# Antibody swaps against anthranilate phosphoribosyltransferase protein from Nitrososphaerota

Target sequence, possibly a single domain of the protein: MTDAYVMLNCELGAEAEIVEKLKELEQVVDVFETIGTHDMLVKLQAENFEKIREIVSWNIQKLDKVRSTATLIKKDN

Starting antibody Fv, with heavy (H:) and light (L:) chains each numbered sequentially: VH: EVQLVESGGGLVQPGGSLRLSCAASGFDLGTSWISWVRQAPGKGLEWVANIKITLNDEYYLDSLKGRFTISRDNAKNSLYLQMNSLRAEDTAVYYCARIVFRDSSGDAPWGQGTLVTVSS VL: DIQMTQSPSSLSASVGDRVTITCRASQGISDDLAWYQQKPGKAPKLLLYAADTLESGVPSRFSGSGSGTDFTLTISSLQPEDFATYYCQQQSPSSGTFGQGTKVEIK

The two are predicted to dock like this:
Amino acid sequence: MTDAYVMLNCELGAEAEIVEKLKELEQVVDVFETIGTHDMLVKLQAENFEKIREIVSWNIQKLDKVRSTATLIKKDN
Amino acid sequence: EVQLVESGGGLVQPGGSLRLSCAASGFDLGTSWISWVRQAPGKGLEWVANIKITLNDEYYLDSLKGRFTISRDNAKNSLYLQMNSLRAEDTAVYYCARIVFRDSSGDAPWGQGTLVTVSS
Amino acid sequence: DIQMTQSPSSLSASVGDRVTITCRASQGISDDLAWYQQKPGKAPKLLLYAADTLESGVPSRFSGSGSGTDFTLTISSLQPEDFATYYCQQQSPSSGTFGQGTKVEIK
């Protein structure tokens, strides 16, 4: 299993709508709004890095009103 | 085979309490959205609650908040619906079901239902 | 809360007929819409989710369309086993409002 954290920016006022859509995804294990350079943070768990990239590309970046994402992969111990 | 089985229904007086169970087999409840849905005799379906254990998220029909709560027993792969301050209008068959969203690949089983009767 | 209104409440049809049932949401719900079939004494059975995606094992004569507020379930050629009550449901993590149901009866 691979853990990833996706920092996300969205259109103003779309935060709740996007959180709802993210929660539908099986691989989303946490999501919350943030203050700072990004509007929210999403924690993903998937079998490997390639699956993480697929989820971000097809299921997150394609969501309406998502402006940008940045993905960090948790380094294994 | 994926299955959901409800249990714990019965006759209870107004103001009473009852705990329903939803047991899963063939899949892990923890990664699924599970719904409680009820149907009064001769009436349509009414959504009661949704839960996803791994997100620690629970949502209830507004009129039922505070009276109905969900709990879980991961060791038994089971959910419970605690129903308090029961009223005659809570009389229904109660179902649990797995929710399937556009990005899901699993089956969407429903349990067989368990009857709750609230009557003097 | 979101309200879901089905039309018609009931209809009579013959085997082989094309049947259309509509569902309207009180506000936009994107494609977060499921359709269920229920026969007397049985649990509901999922037919479609995400407005137009067929559940595994559901015959291809069932189809769905719509987005936003207006949704349609179509049975292209009604079969004897299709006489049942049909429900739409707005499906999201935080909500699951059902329509009132549409009873499809034999003519």

All structures and binding effects described here are computed predictions, and none is a laboratory measurement.

## H:D57E/L:S94K

Q: What happens when the starting design takes H:D57E in CDR-H2 and L:S94K in CDR-L3?

A: Predicted binding is reduced. Originally, H:D57 forms a salt bridge with target K23, and L:S94 hydrogen-bonds to target E20 on the same helix. The mutant cannot be placed reliably, so its contacts are unknown. Longer side chains may fit poorly here, but neither swap can be singled out.

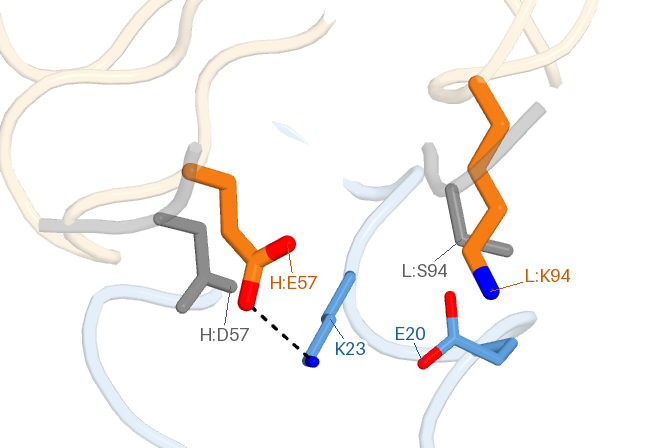
H:D57E/L:S94K near target E20 and K23, with old side chains gray, new ones orange and target residues blue. In every panel, a dashed line is a polar contact in that particular model; some don't hold up in repeat predictions, and the text doesn't count them.

## H:L55Q

Q: How does H:L55Q in CDR-H2 fare?

A: It is expected to hurt. The leucine rests against target K23, V28, V29 and D30, and no dependable binding mode emerges with glutamine. A polar amide is probably a poor substitute for that nonpolar packing.

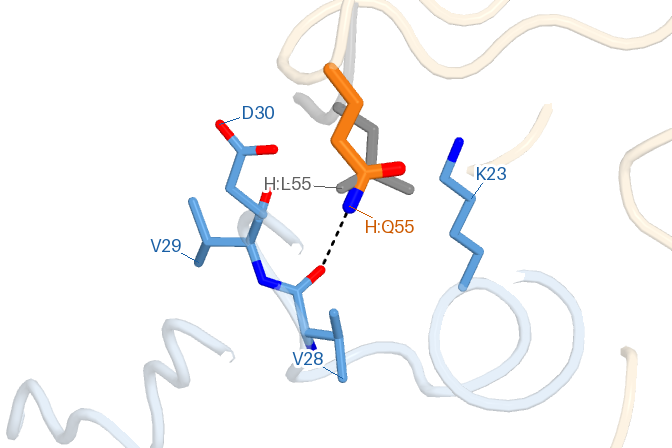
H:L55Q with target K23, V28, V29 and D30.

## H:W33F

Q: What does H:W33F do in CDR-H1?

A: It causes a large predicted loss. The tryptophan donates a hydrogen bond to the backbone of target K23. Phenylalanine is smaller and has no polar group on its ring. Either difference could matter, but the mutant's placement is too uncertain to tell.

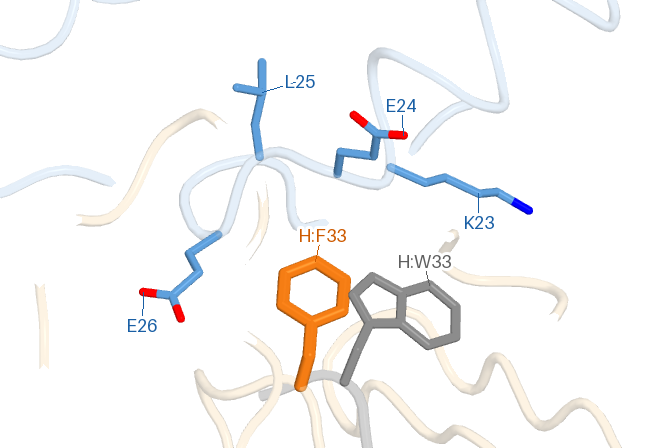
H:W33F with target K23, E24, L25 and E26.

## H:Y59D

Q: What follows from H:Y59D in CDR-H2?

A: Predicted binding is sharply reduced. The tyrosine hydrogen-bonds to target K23. Aspartate could in principle pair with a lysine, yet no convincing complex is modelled, suggesting that the tyrosine's reach and bulk matter more than added charge.

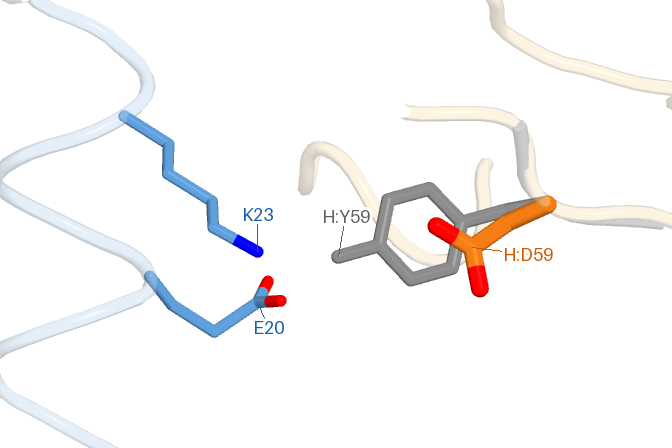
H:Y59D overlaid on the earlier design's pose, with target E20 and K23.

## H:F101E

Q: How does the design respond to H:F101E in CDR-H3?

A: The swap is predicted to be very damaging. The phenylalanine lies against target E24, whereas the mutant has no well-defined position on the target. Glutamate removes the ring and would bring one acid near another, both plausible costs.

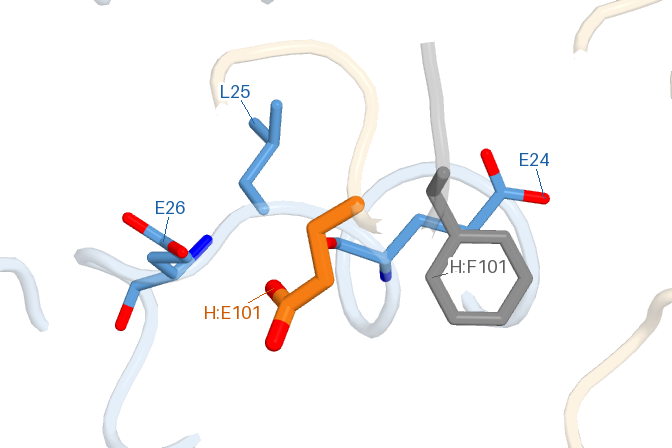
H:F101E overlaid on the earlier design's pose, with target E24, L25 and E26.

## H:G30N/H:K52R

Q: What comes of pairing H:G30N in CDR-H1 with H:K52R in CDR-H2?

A: Predicted binding is improved, and this mutant replaces the starting design as the current lead. H:K52 hydrogen-bonds to the backbone of target L25. The arginine reaches the backbones of target K23, L25, E26 and V28 and also leans on E26. Its broad guanidinium group is well suited to bridging backbone carbonyls along a loop.

Elsewhere, H:S105 gains a hydrogen bond to target E26, and H:D103 loses its bond to target N59. Neither H:G30 nor H:N30 makes lasting contact, so arginine is the likelier contributor, though it is not tested alone.

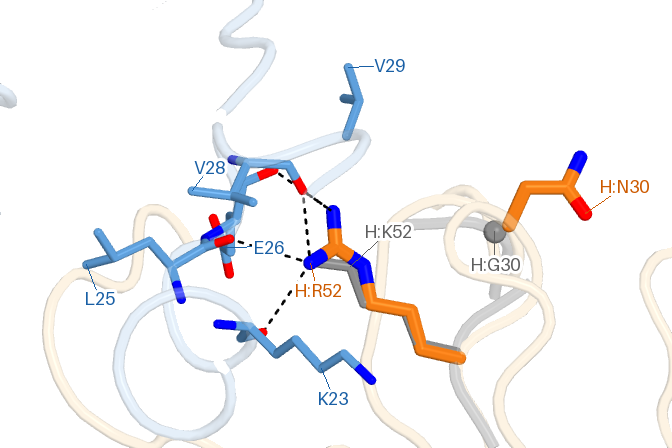
H:G30N/H:K52R with target K23, L25, E26, V28 and V29.

## L:S94R

Q: How does L:S94R in CDR-L3 compare with the current lead?

A: It gives a predicted loss. The serine's hydrogen bond to target E20 gives way to a salt bridge and packing with the same residue, but neighboring L:P93 loses its contact with target K23. The bulkier side chain may disturb the loop's fit by more than the charge pair repays.

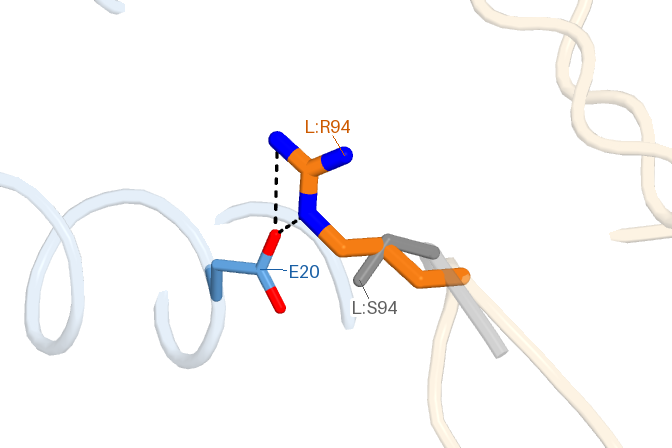
L:S94R with target E20.

## H:D57Q/H:S105T

Q: What is the effect of H:D57Q in CDR-H2 together with H:S105T in CDR-H3?

A: The pair is expected to hurt badly. In the current lead, H:D57 packs against target K23 and forms a salt bridge with it, while H:S105 hydrogen-bonds to target E26. The mutant yields no trustworthy arrangement. Losing the negative charge is a reasonable suspect, although threonine's extra methyl group may contribute.

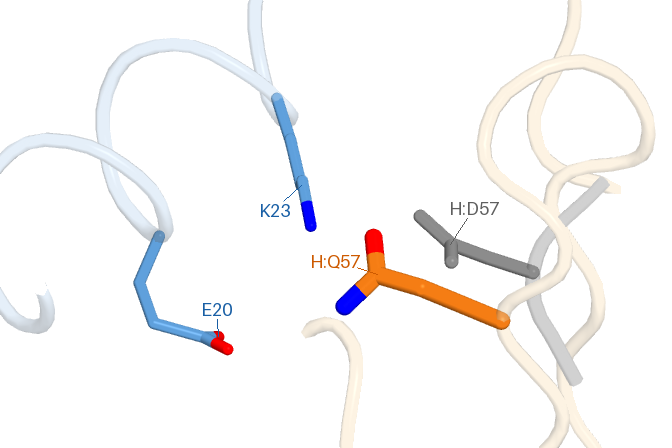
H:D57Q with target E20 and K23.

## H:D103N

Q: What does H:D103N in CDR-H3 change?

A: It brings a predicted gain and is carried forward. The aspartate only grazes target L25, E26, Q27, K51 and N59, whereas the asparagine settles against N59. Next door, H:R102 loses both an unfavorable approach to target K21 and a salt bridge with target E24. A neutral amide of similar size may sit more comfortably near the acidic target E26.

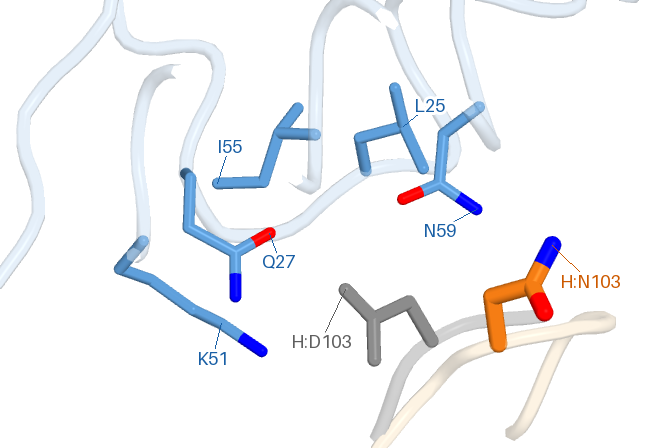
H:D103N with target L25, Q27, K51, I55 and N59.

## H:S104I

Q: What about H:S104I, one position further along CDR-H3?

A: Predicted binding is reduced. The serine has no persistent target contact, and isoleucine adds packing against target L25. However, the hydrogen bonds from H:Y59 to target K23 and from H:S105 to target E26 disappear. Making room for the new contact seems to cost more than it gains.

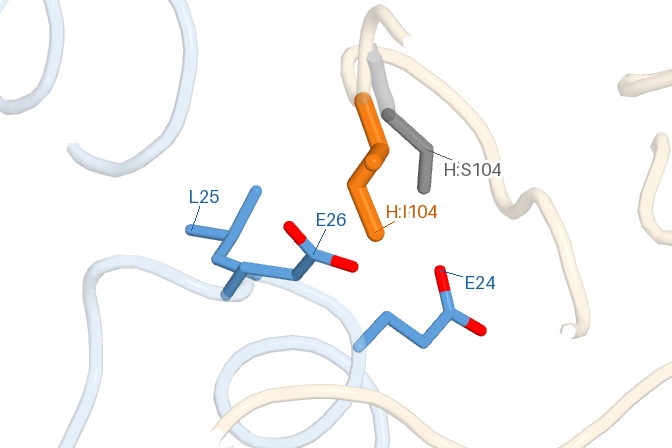
H:S104I with target E24, L25 and E26.

## H:T31I/H:F101Q

Q: How do H:T31I in CDR-H1 and H:F101Q in CDR-H3 fare together?

A: The predicted loss is large. Beforehand, H:T31 just brushes target E26 and H:F101 covers target E24; afterward, the complex is too uncertain to read. The swaps are not separated, but both mutants lacking H:F101 fare badly. Since glutamine is neutral, this hints that the ring itself matters.

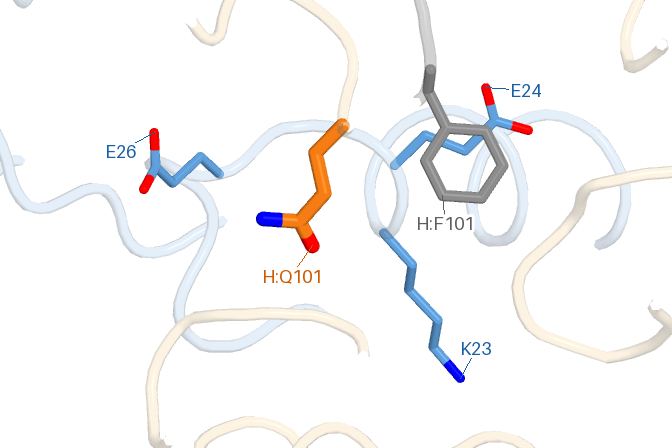
H:F101Q with target K23, E24 and E26.

## H:T31Y/H:L55Q

Q: What happens when H:T31Y in CDR-H1 accompanies H:L55Q in CDR-H2?

A: The combination is predicted to be strongly damaging. H:T31's faint contact with target E26 goes, and the tyrosine finds no stable partner. Where H:L55 packs against target K23 and V29, glutamine hydrogen-bonds to the backbones of V28 and V29 and rests on V29 and D30.

Meanwhile, H:R52 loses its backbone bond to target K23 and its packing against E26, and H:N103 leaves target N59. The new bonds may displace better contacts. That fits the earlier predicted loss with H:L55Q alone, without excluding a cost from H:T31Y.

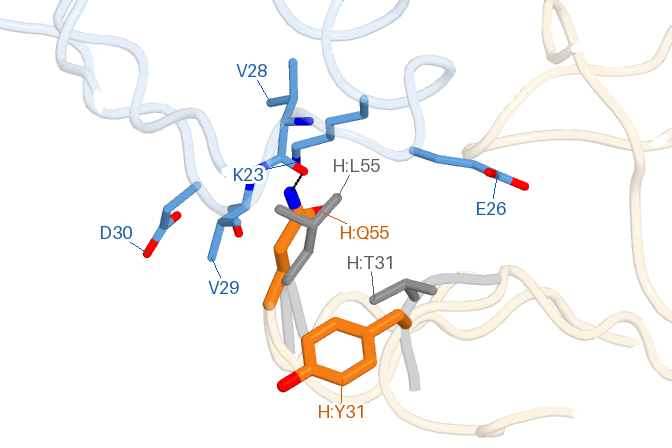
H:T31Y/H:L55Q with target K23, E26, V28, V29 and D30.

## H:W33Y

Q: What is the result of H:W33Y in CDR-H1?

A: It is predicted to be advantageous and joins the current lead. Tryptophan's hydrogen bond to the backbone of target K23 is replaced by tyrosine packing against that residue, so the bond appears dispensable. The contacts do not explain why phenylalanine fares so differently. A ring bearing a polar group may be preferred, but H:W33F is also tested in a different background, the starting design.

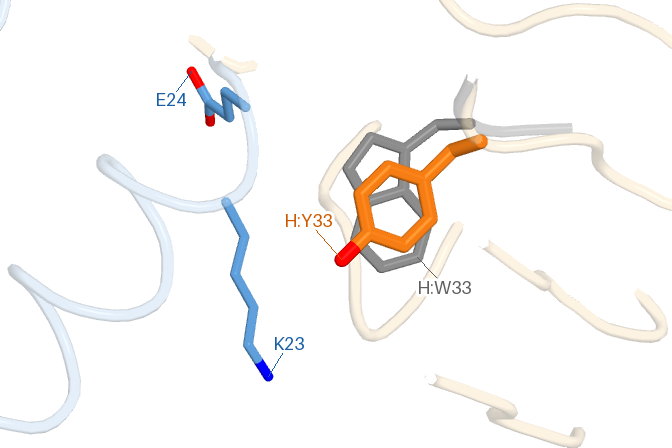
H:W33Y with target K23 and E24.

## H:S105K

Q: Where does H:S105K in CDR-H3 leave the design?

A: Predicted binding is essentially unchanged, and the current lead keeps its serine. By now H:S105 only skims target E26. The lysine comes near the similarly charged target K51, while H:S32 gains a hydrogen bond to target E26. These effects may cancel.

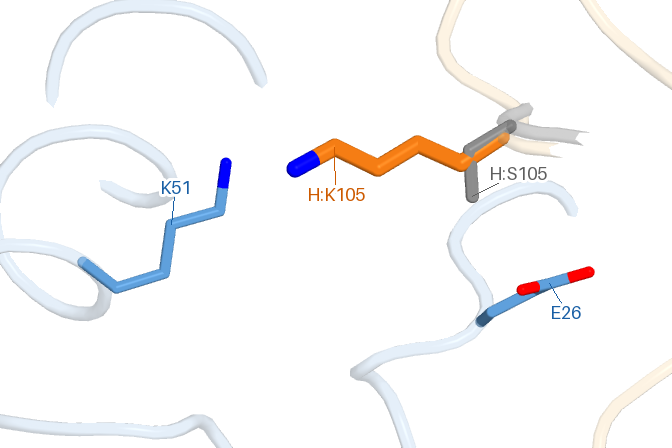
H:S105K with target E26 and K51.

## H:R98S/H:S104T

Q: What do H:R98S and H:S104T, both in CDR-H3, do together?

A: Predicted binding is greatly reduced. H:R98 forms a salt bridge with target E26, and the short serine keeps no regular contact. H:S104 lightly touches target E24 and E26, and the threonine only E26. The antibody also shifts on the target, and H:R52 stops packing against E26. The lost salt bridge is the likelier cause, although neither swap is isolated.

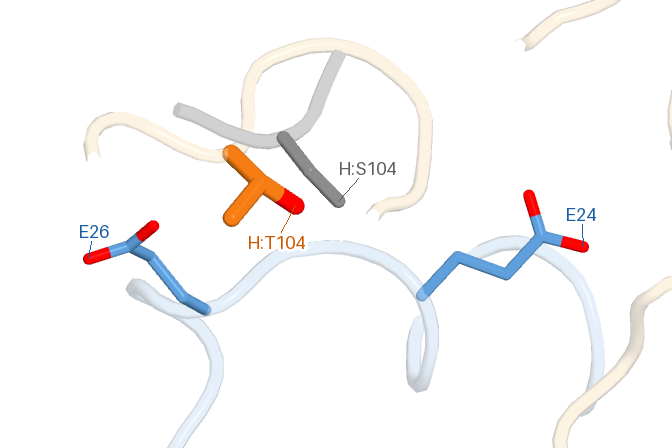
H:S104T with target E24 and E26.

## H:G30N/H:W33Y/H:K52R/H:D103N

The best design overall carries these swaps and the original light chain. Its predicted binding is greatly improved over the start, and its interface is modelled with moderate confidence.

Final sequence: VH: EVQLVESGGGLVQPGGSLRLSCAASGFDLNTSYISWVRQAPGKGLEWVANIRITLNDEYYLDSLKGRFTISRDNAKNSLYLQMNSLRAEDTAVYYCARIVFRNSSGDAPWGQGTLVTVSS VL: DIQMTQSPSSLSASVGDRVTITCRASQGISDDLAWYQQKPGKAPKLLLYAADTLESGVPSRFSGSGSGTDFTLTISSLQPEDFATYYCQQQSPSSGTFGQGTKVEIK

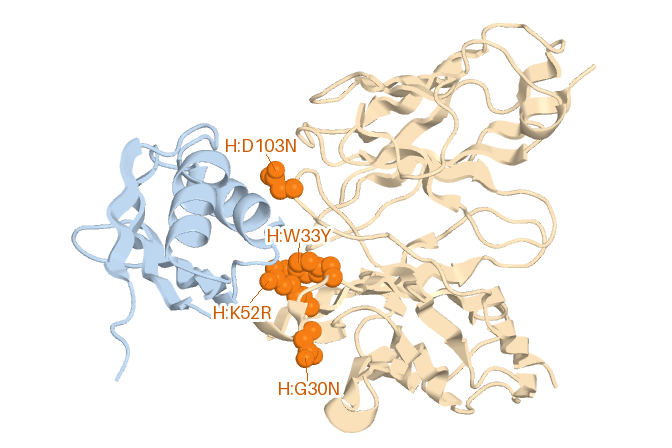
The whole final complex, with the target pale blue, the binder pale orange and side chains that differ from the start as orange spheres.

## What this target wants from a binder

The predictions favor a binder that surrounds target K23, with tyrosines at H:33 and H:59, a short acid at H:57 and a nonpolar leucine at H:55 that extends to target V28, V29 and D30. Along the loop between these target sites, they favor arginines: H:R52 for backbone hydrogen bonds and H:R98 for a salt bridge with target E26. An aromatic H:F101 covers target E24, and a neutral H:N103 meets target L25 and N59.

On the light chain, the acids L:D31 and L:D32 pair with target K21, L:P93 lies against the helix, and the small L:S94 hydrogen-bonds to target E20.

The predictions argue against polar replacements for H:L55 or H:F101, phenylalanine at H:33, aspartate at H:59, isoleucine at H:104 and long basic side chains at L:94. Replacing H:D57 or H:R98 also looks risky, though that evidence comes only from paired swaps. A new salt bridge, hydrogen bond or nonpolar contact is not expected to help by default, because it can unseat the contacts already in place.